Biochemist: The target is a bacterial enzyme of the catechol 2,3-dioxygenase-like lactoylglutathione lyase family.

Its sequence is: MALQMCHVMPFLATTQPEKARAFYCDVLGMRLEEDSPFALVVKAANASVRIQKVQAFTPSPFTALGWHVDDIETAARQLQSKGVTFEHFEGMNQNDLGIWASPGGAQVCWFKDPDGNLLSLTQFA

The starting minibinder is: RSLIQQAEELRRQAKASNSPRERRRLLAQAEGVVAKAAKDPKLAPQQQAFGFILDEVRRLVAQ

The predicted pose of the binder on its target:
């Protein structure tokens, strides 16, 4: 059986389960599938994300999870209205919502969850 | 000037050039910039952007 036929399940970590639950469910609108002593499981359209409850960790400095969106400006405005602050990187030409337009036409913005995991939205050209 | 700005400048020059030889030279330089950026942990958040810029230079060379 080839893994290409299987659903992928991304793993993240949190030291702040209650804040993570509120962020992924209330701010990002993902559906809560499980809240156990060991993990939160939240679902988007095409994947379940397992957020493990840990005592300590250091988030990776690169994007841990991203969403492909049809309208990044609308999505970013909606997240901003719910309190999301977008990341701005030195030397990059980003608008007020933190959206960077690539030369090929893709658009990207970045933000962090409560634990500092780096997330992104991408609208492809 | 930052590495991301250097990569974008090389992309801009490649887009403006009509010379396949010059575009290939600019691509080699862009690959060097992106490789240097990949080794810098402070630039890990921007790796997606470096990827998009390099992909566009490669597309221009393939025309």
């Amino acid at each position: 059986m080839a893994l290409q036929m299987c659903h992928v399940m991304p793993f993240l970590a949190t030291t702040q389960p209650e804040k993570a639950r509120a962020f992924y469910c209330d701010v990002l609108g993902m559906r809560l599938e499980e809240d156990s002593p060991f993990a939160l499981v939240v679902k988007a359209a095409n994947a379940s994300v397992r957020i493990q409850k840990v005592q300590a960790f250091t988030p990776s400095p690169f994007t841990a999870l991203g969403w492909h969106v049809d309208d990044i400006e609308t999505a970013a405005r909606q997240l901003q209205s719910k309190g999301v602050t977008f990341e701005h990187f030195e030397g990059m030409n980003q608008n007020d919502l933190g959206i960077w337009a690539s030369p090929g036409g893709a658009q990207v913005c970045w933000f962090k969850d409560p634990d500092g995991n780096l997330l992104s939205l991408t609208q492809f050209a | 000037r930052s590495l991301i700005q250097q990569a974008e400048e090389l992309r801009r020059q490649a887009k403006a050039s009509n010379s396949p030889r010059e575009r290939r030279r600019l691509l080699a330089q862009a690959e060097g910039v992106v490789a240097k950026a990949a080794k810098d942990p402070k630039l890990a958040p921007q790796q997606q952007a470096f990827g998009f810029i390099l992909d566009e230079v490669r597309r221009l060379v393939a025309q």

Structural biologist: All the structures and binding outcomes we discuss are predicted by a model rather than measured.

Biochemist: What happens when the binder gets A44K and F52W together?

Structural biologist: The calculation strongly disfavors them, so the starting design remains the running best. Both sit in the binder's third helix, where A44 touches target P61 and F52 lies against target W100, S102, A106, V108 and F124. The mutant cannot be placed reliably. Tryptophan may be too bulky here, but the lysine could also be responsible.

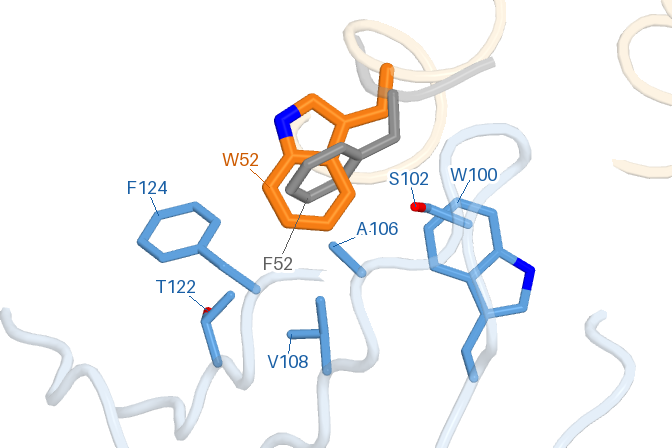
Binder mutation F52W is shown with the old side chain in gray, the new one in orange, and target residues including W100, V108 and F124 in blue. These views use one predicted model apiece and draw its polar contacts as dashes; a bond that most other predictions lack is treated as absent in the text.

Biochemist: How about I4F with Q46M?

Structural biologist: The modelled interface improves, and both mutations enter the running best. In the first helix, position 4 trades target G91 for W100 while keeping M92. In the third, M46 meets target F89 and M92, as glutamine did. Binder A49 also shifts from target M92 to W110. An aromatic ring and a nonpolar methionine plausibly suit this hydrophobic patch, though this design cannot divide the credit.

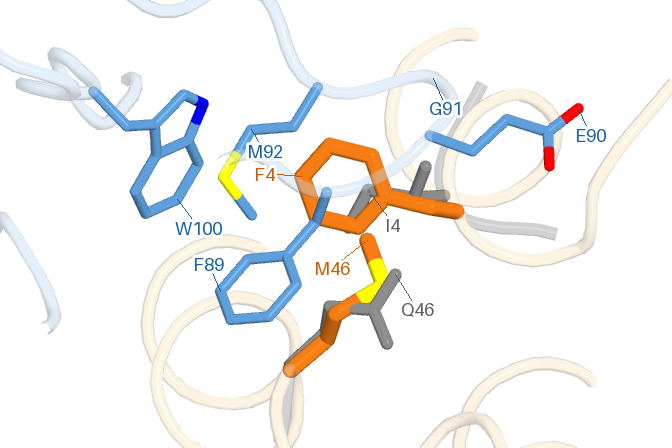
Binder mutations I4F and Q46M appear beside target F89, M92 and W100.

Biochemist: What does F4L do to that design?

Structural biologist: It is expected to be a weaker binder, so F4 stays. Leucine still touches target M92 but no longer reaches W100, and binder Q5 loses target G91. This suggests that hydrophobicity alone is insufficient, and that the ring helps by spanning the target's methionine and tryptophan.

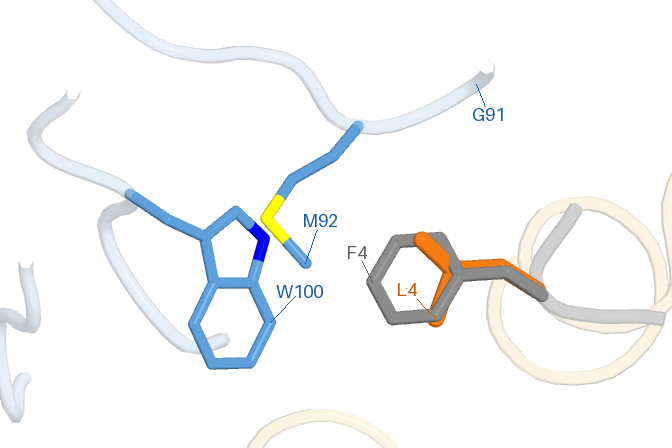
Binder mutation F4L is drawn with target G91, M92 and W100.

Biochemist: And A44M combined with A49G?

Structural biologist: The prediction is essentially unchanged, and neither is kept. M44 adds target F62 to the existing P61 contact, and binder Q47 also meets F62. Meanwhile, A49 had rested against target W100 and W110, whereas glycine only grazes those rings and M92. A gain may offset a loss, or both mutations may matter little.

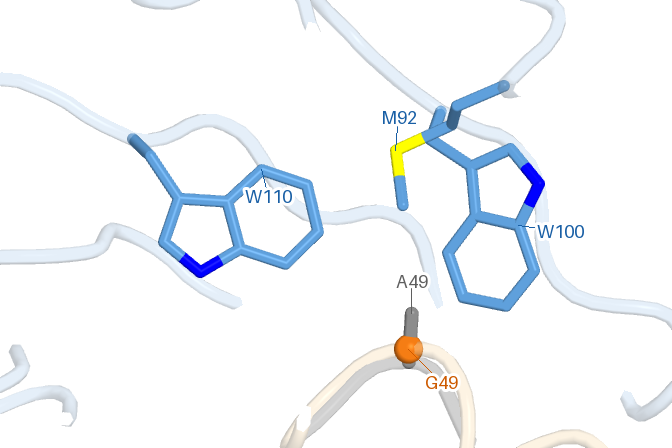
Binder mutation A49G is seen among target M92, W100 and W110.

Biochemist: What about A44F alone?

Structural biologist: The calculation has no clear preference, so A44 stays. Phenylalanine reaches target F62 as well as P61, and binder Q47 gains F62 too. Binder Q48 picks up target V108 but loses a hydrogen bond to W110. Covering more of this target loop brings no evident net benefit.

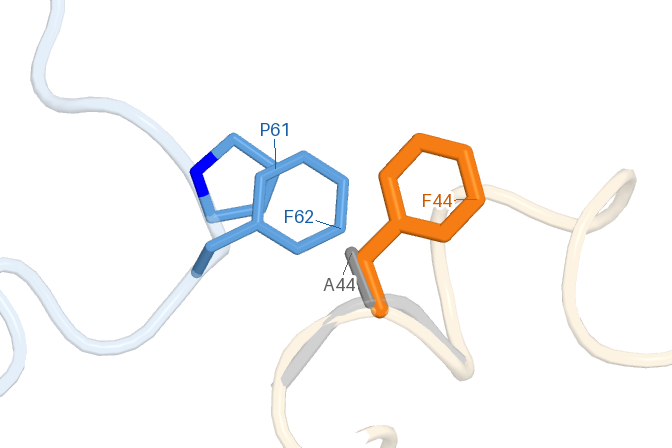
Binder mutation A44F is shown next to target P61 and F62.

Biochemist: How does the design with Q5N and A49Y fare?

Structural biologist: It is heavily disfavored by the calculation and is dropped. In the running best, Q5 touches target G91 and A49 sits against target W100 and W110. The mutant has no trustworthy arrangement to compare. I suspect tyrosine cannot fit where alanine's methyl group does, although Q5N may contribute.

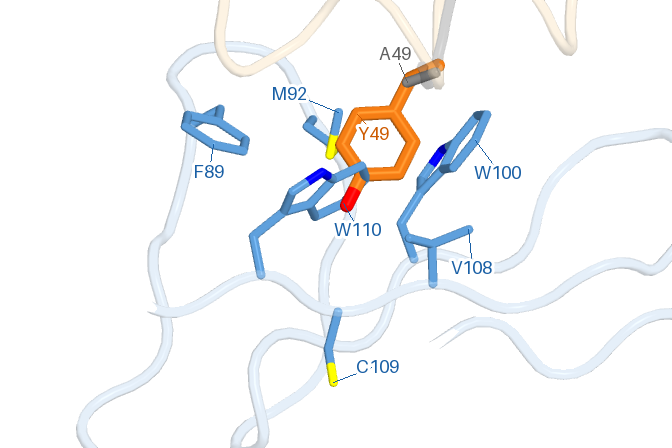
Binder mutation A49Y is overlaid on the earlier design's pose, with target M92, W100 and W110 nearby.

Biochemist: What comes of R11Y, in the first helix?

Structural biologist: This design is expected to be a stronger binder and becomes the running best. Tyrosine lies against target P103, as arginine did, and aromatic faces often stack well on proline rings. The benefit may also be indirect: binder E8 gains a hydrogen bond to target W100, while binder F52 and E56 gain contacts with target T122 and G104, respectively.

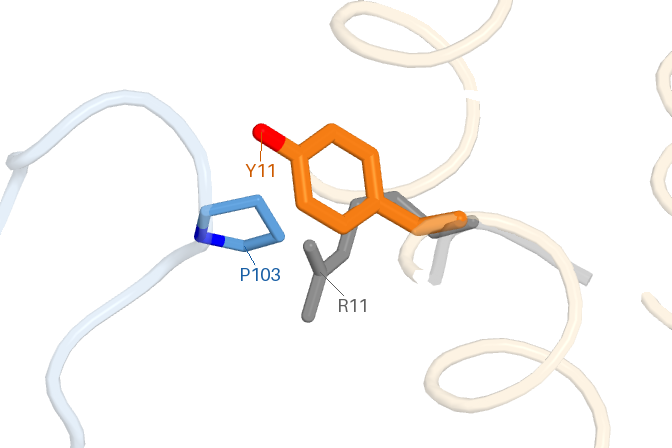
Binder mutation R11Y appears with target P103.

Biochemist: And Q48H, in the third helix?

Structural biologist: The modelled interface deteriorates, so Q48 is retained. Glutamine hydrogen-bonds to target T63, W110, S120 and T122, and also rests against W110. Histidine only brushes that area, and binder F52 loses target T122. Glutamine's flexible side chain ends in an amide that both donates and accepts hydrogen bonds, in a geometry the ring probably cannot reproduce.

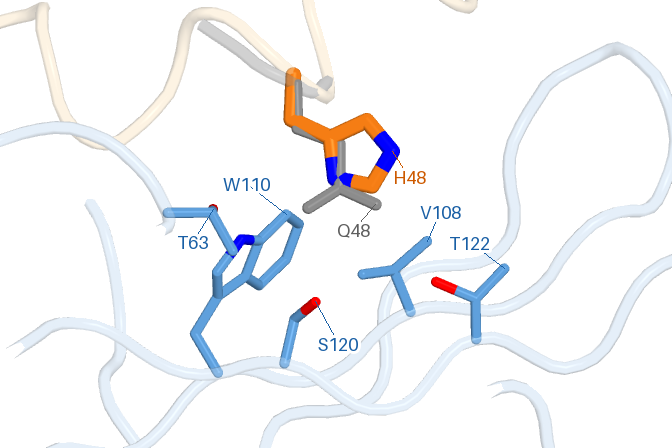
Binder mutation Q48H is drawn among target T63, W110, S120 and T122.

Biochemist: What if Q48N is paired with A49K?

Structural biologist: Predicted binding is much weaker, and the pair is discarded. No dependable binding arrangement emerges, so I can only reason from the old contacts. Asparagine may be too short for glutamine's hydrogen bonds, and lysine would bring a long, charged side chain against target W100 and W110. Either could be enough.

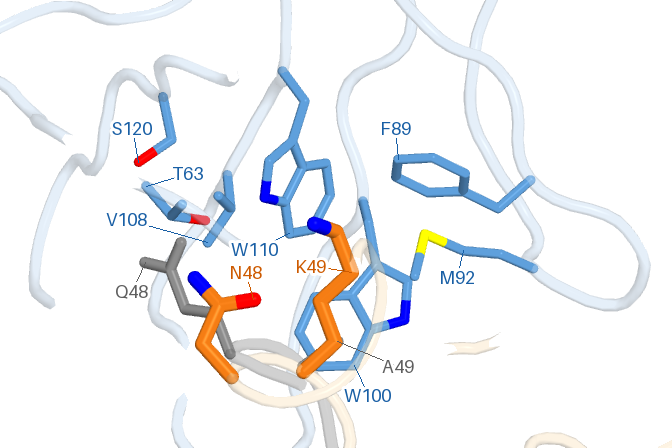
Binder mutations Q48N and A49K are superimposed on the earlier design's pose, near target T63, W100, W110 and S120.

Biochemist: How does A49T do by itself?

Structural biologist: The modelled interface deteriorates sharply, and alanine stays. Threonine keeps target W100 and W110 and adds M92. However, binder Q48 loses its hydrogen bonds to target T63 and W110 while gaining contact with V108, and binder E8 loses its bond to target W100. The branched side chain may wedge the surfaces out of alignment.

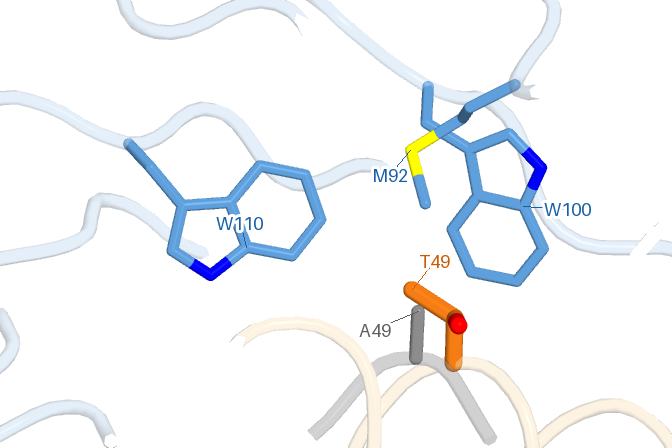
Binder mutation A49T is shown against target M92, W100 and W110.

Biochemist: What is the result of I53W, a helical turn further along?

Structural biologist: It is disfavored by the calculation, leaving the running best as it is. Either side chain touches target W100 and P103. With tryptophan, binder A44 and Q47 gain target F62, but binder E8 loses its hydrogen bond to target W100, and binder F52 loses target S102. The larger ring may nudge the binder into a poorer fit.

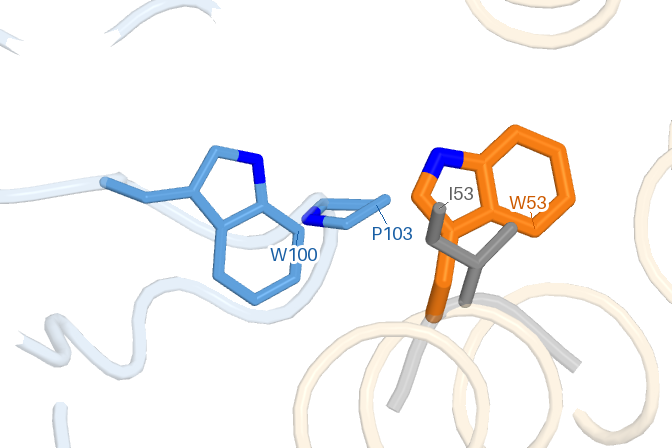
Binder mutation I53W appears alongside target W100 and P103.

Biochemist: And A49I?

Structural biologist: That design is expected to be a much weaker binder and is set aside. Isoleucine adds target M92 to alanine's W100 and W110 contacts, and binder Q47 gains target F62. Yet binder Q5 and I53 lose target G91 and P103, respectively. Since polar threonine and nonpolar isoleucine both fare badly, size or branching is the likelier problem.

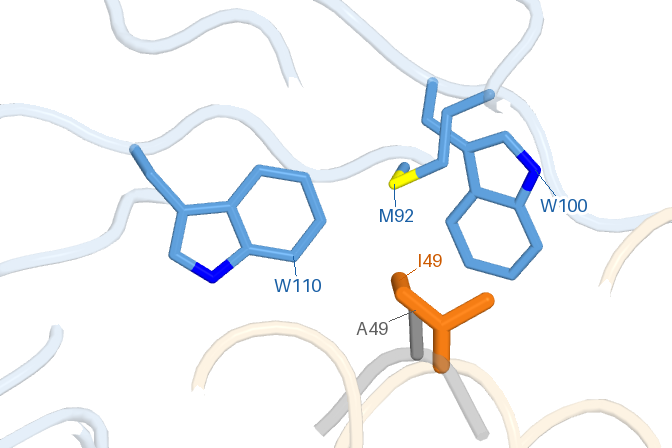
Binder mutation A49I is pictured with target M92, W100 and W110.

Biochemist: What do E8D and Q48F do together?

Structural biologist: The calculation disfavors them by a wide margin, so neither carries forward. The shorter D8 loses the hydrogen bond to target W100 and finds no stable partner. F48 touches target V108, but its ring cannot make glutamine's hydrogen bonds. Binder F52 also loses target V108 and T122, while binder P45 gains target P61. The missing polar interactions are a plausible cause, with each mutation's share unknown.

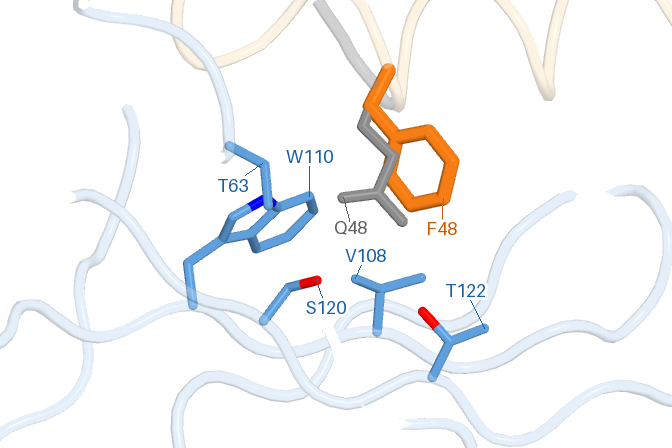
Binder mutation Q48F is shown among target T63, V108, W110, S120 and T122.

Biochemist: How about P45F, in the third helix?

Structural biologist: The modelled interface becomes far worse, so proline remains. Phenylalanine keeps the contact with target F89, and its backbone hydrogen-bonds to that of target P61. But binder M46 loses target F89, binder Q5 loses target G91, and binder E8 loses its bond to target W100. The ring may crowd its neighbor, or removing proline may alter the local backbone.

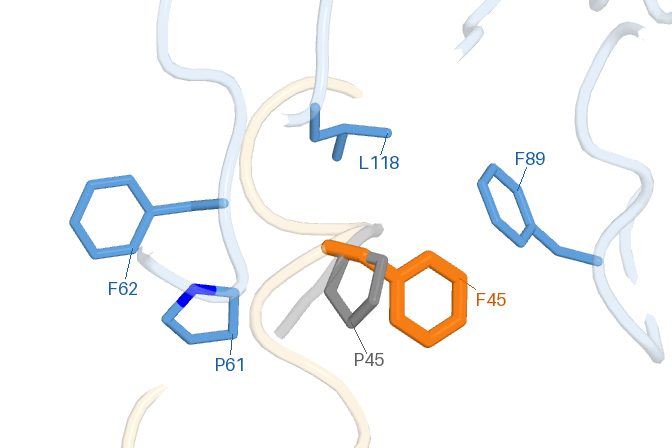
Binder mutation P45F is drawn with target P61, F62, F89 and L118.

Biochemist: What happens with F52I?

Structural biologist: It is favored by the calculation and joins the running best. Phenylalanine touched target W100, S102, A106, V108, T122 and F124, whereas isoleucine keeps only W100. Elsewhere, binder E8 gains target P103, binder Y11 gains target G104, and binder E56 exchanges contact with target P103 for a hydrogen bond to S102. Binder Q5 loses target G91. A smaller side chain may let its neighbors settle better around the target's P103 loop.

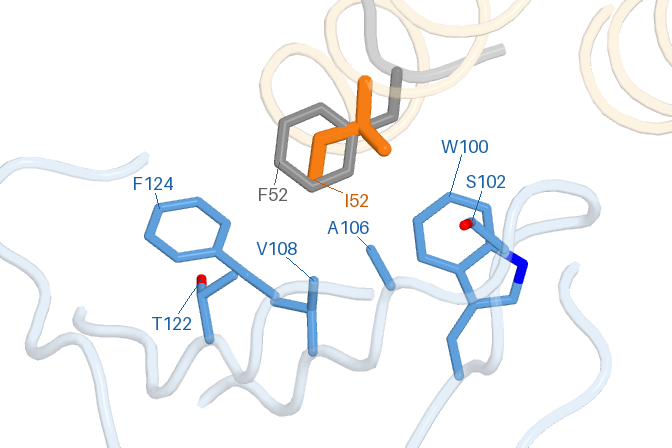
Binder mutation F52I appears with target W100, S102, A106, V108, T122 and F124.

Biochemist: What does E8L change?

Structural biologist: Expected binding stays about level, and E8 is kept. Leucine preserves the contact with target P103 but cannot hydrogen-bond to W100. Binder Q5 gains a hydrogen bond to the backbone of target G91, while binder I53 loses target P103. The glutamate's bond therefore seems dispensable here, or at least replaceable.

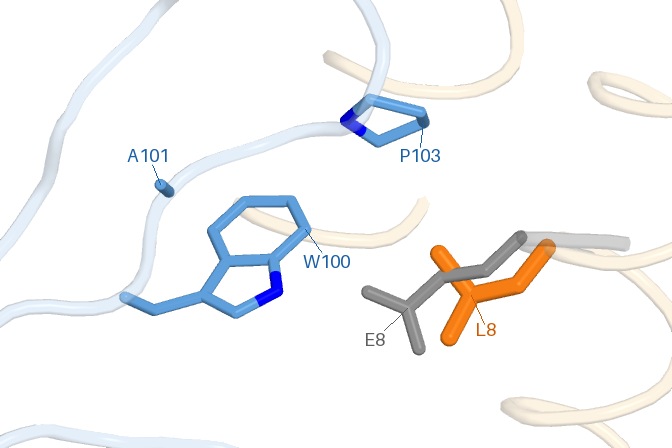
Binder mutation E8L is seen beside target W100, A101 and P103.

Biochemist: And A44F on the present running best?

Structural biologist: Again the modelled interface is about as good as before, so the mutation is not adopted. The ring extends alanine's contact with target P61 to F62, which binder Q47 also reaches. This time no hydrogen bond is lost, so the contacts do not explain the lack of benefit.

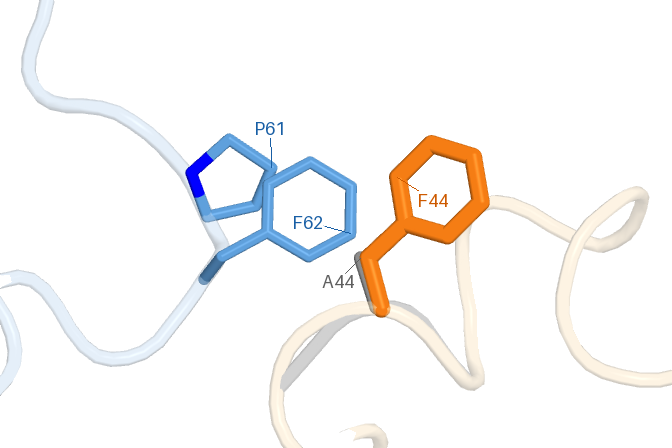
Binder mutation A44F is pictured beside target P61 and F62.

Biochemist: How does I53L compare?

Structural biologist: The calculation treats it as roughly equivalent, and I53 stays. Leucine touches target W100 and P103 just as isoleucine does, although binder E8 loses P103. This position apparently accepts either shape of medium-sized aliphatic side chain.

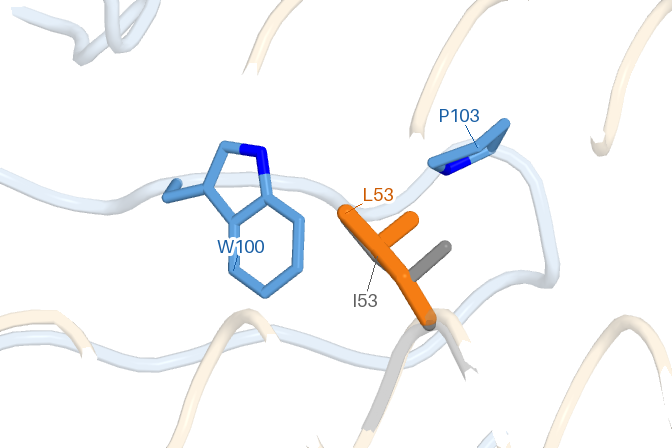
Binder mutation I53L is shown with target W100 and P103.

Biochemist: Which design is best overall?

Structural biologist: The one carrying I4F, R11Y, Q46M and F52I. It is expected to be a much stronger binder than the starting design, and its interface is predicted with confidence.

Its sequence is: RSLFQQAEELYRQAKASNSPRERRRLLAQAEGVVAKAAKDPKLAPMQQAFGIILDEVRRLVAQ

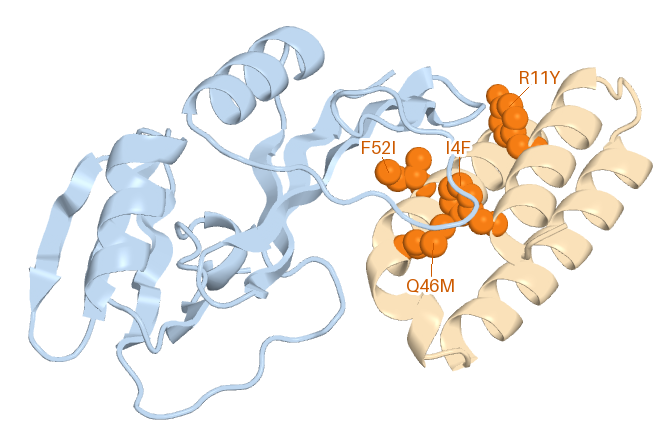
The whole final complex is shown with the target in pale blue, the binder in pale orange, and side chains that differ from the start as orange spheres.

Biochemist: So what does this target want from a binder?

Structural biologist: The predictions favor hydrophobic contact around target W100, next to a precisely fitted polar site. On the binder's first helix, they prefer aromatic rings: F4 against target M92 and W100, and Y11 against target P103 and G104. On the third, P45 and M46 cover target F89, although methionine's contribution is never isolated. Binder Q48 supplies hydrogen bonds to target T63, W110, S120 and T122, and binder position 49 should stay tiny against the target's tryptophans. Medium aliphatic side chains suit binder positions 52 and 53, with E56 hydrogen-bonding to target S102 and the G104 backbone.

Binder positions 8 and 44 tolerate the hydrophobic replacements tried, without predicted gain. The calculations argue against replacing Q48, enlarging A49, or putting large rings at 45, 52 or 53. They favor side chains that fit while leaving their neighbors well placed, even when a bulkier one would touch more of the target.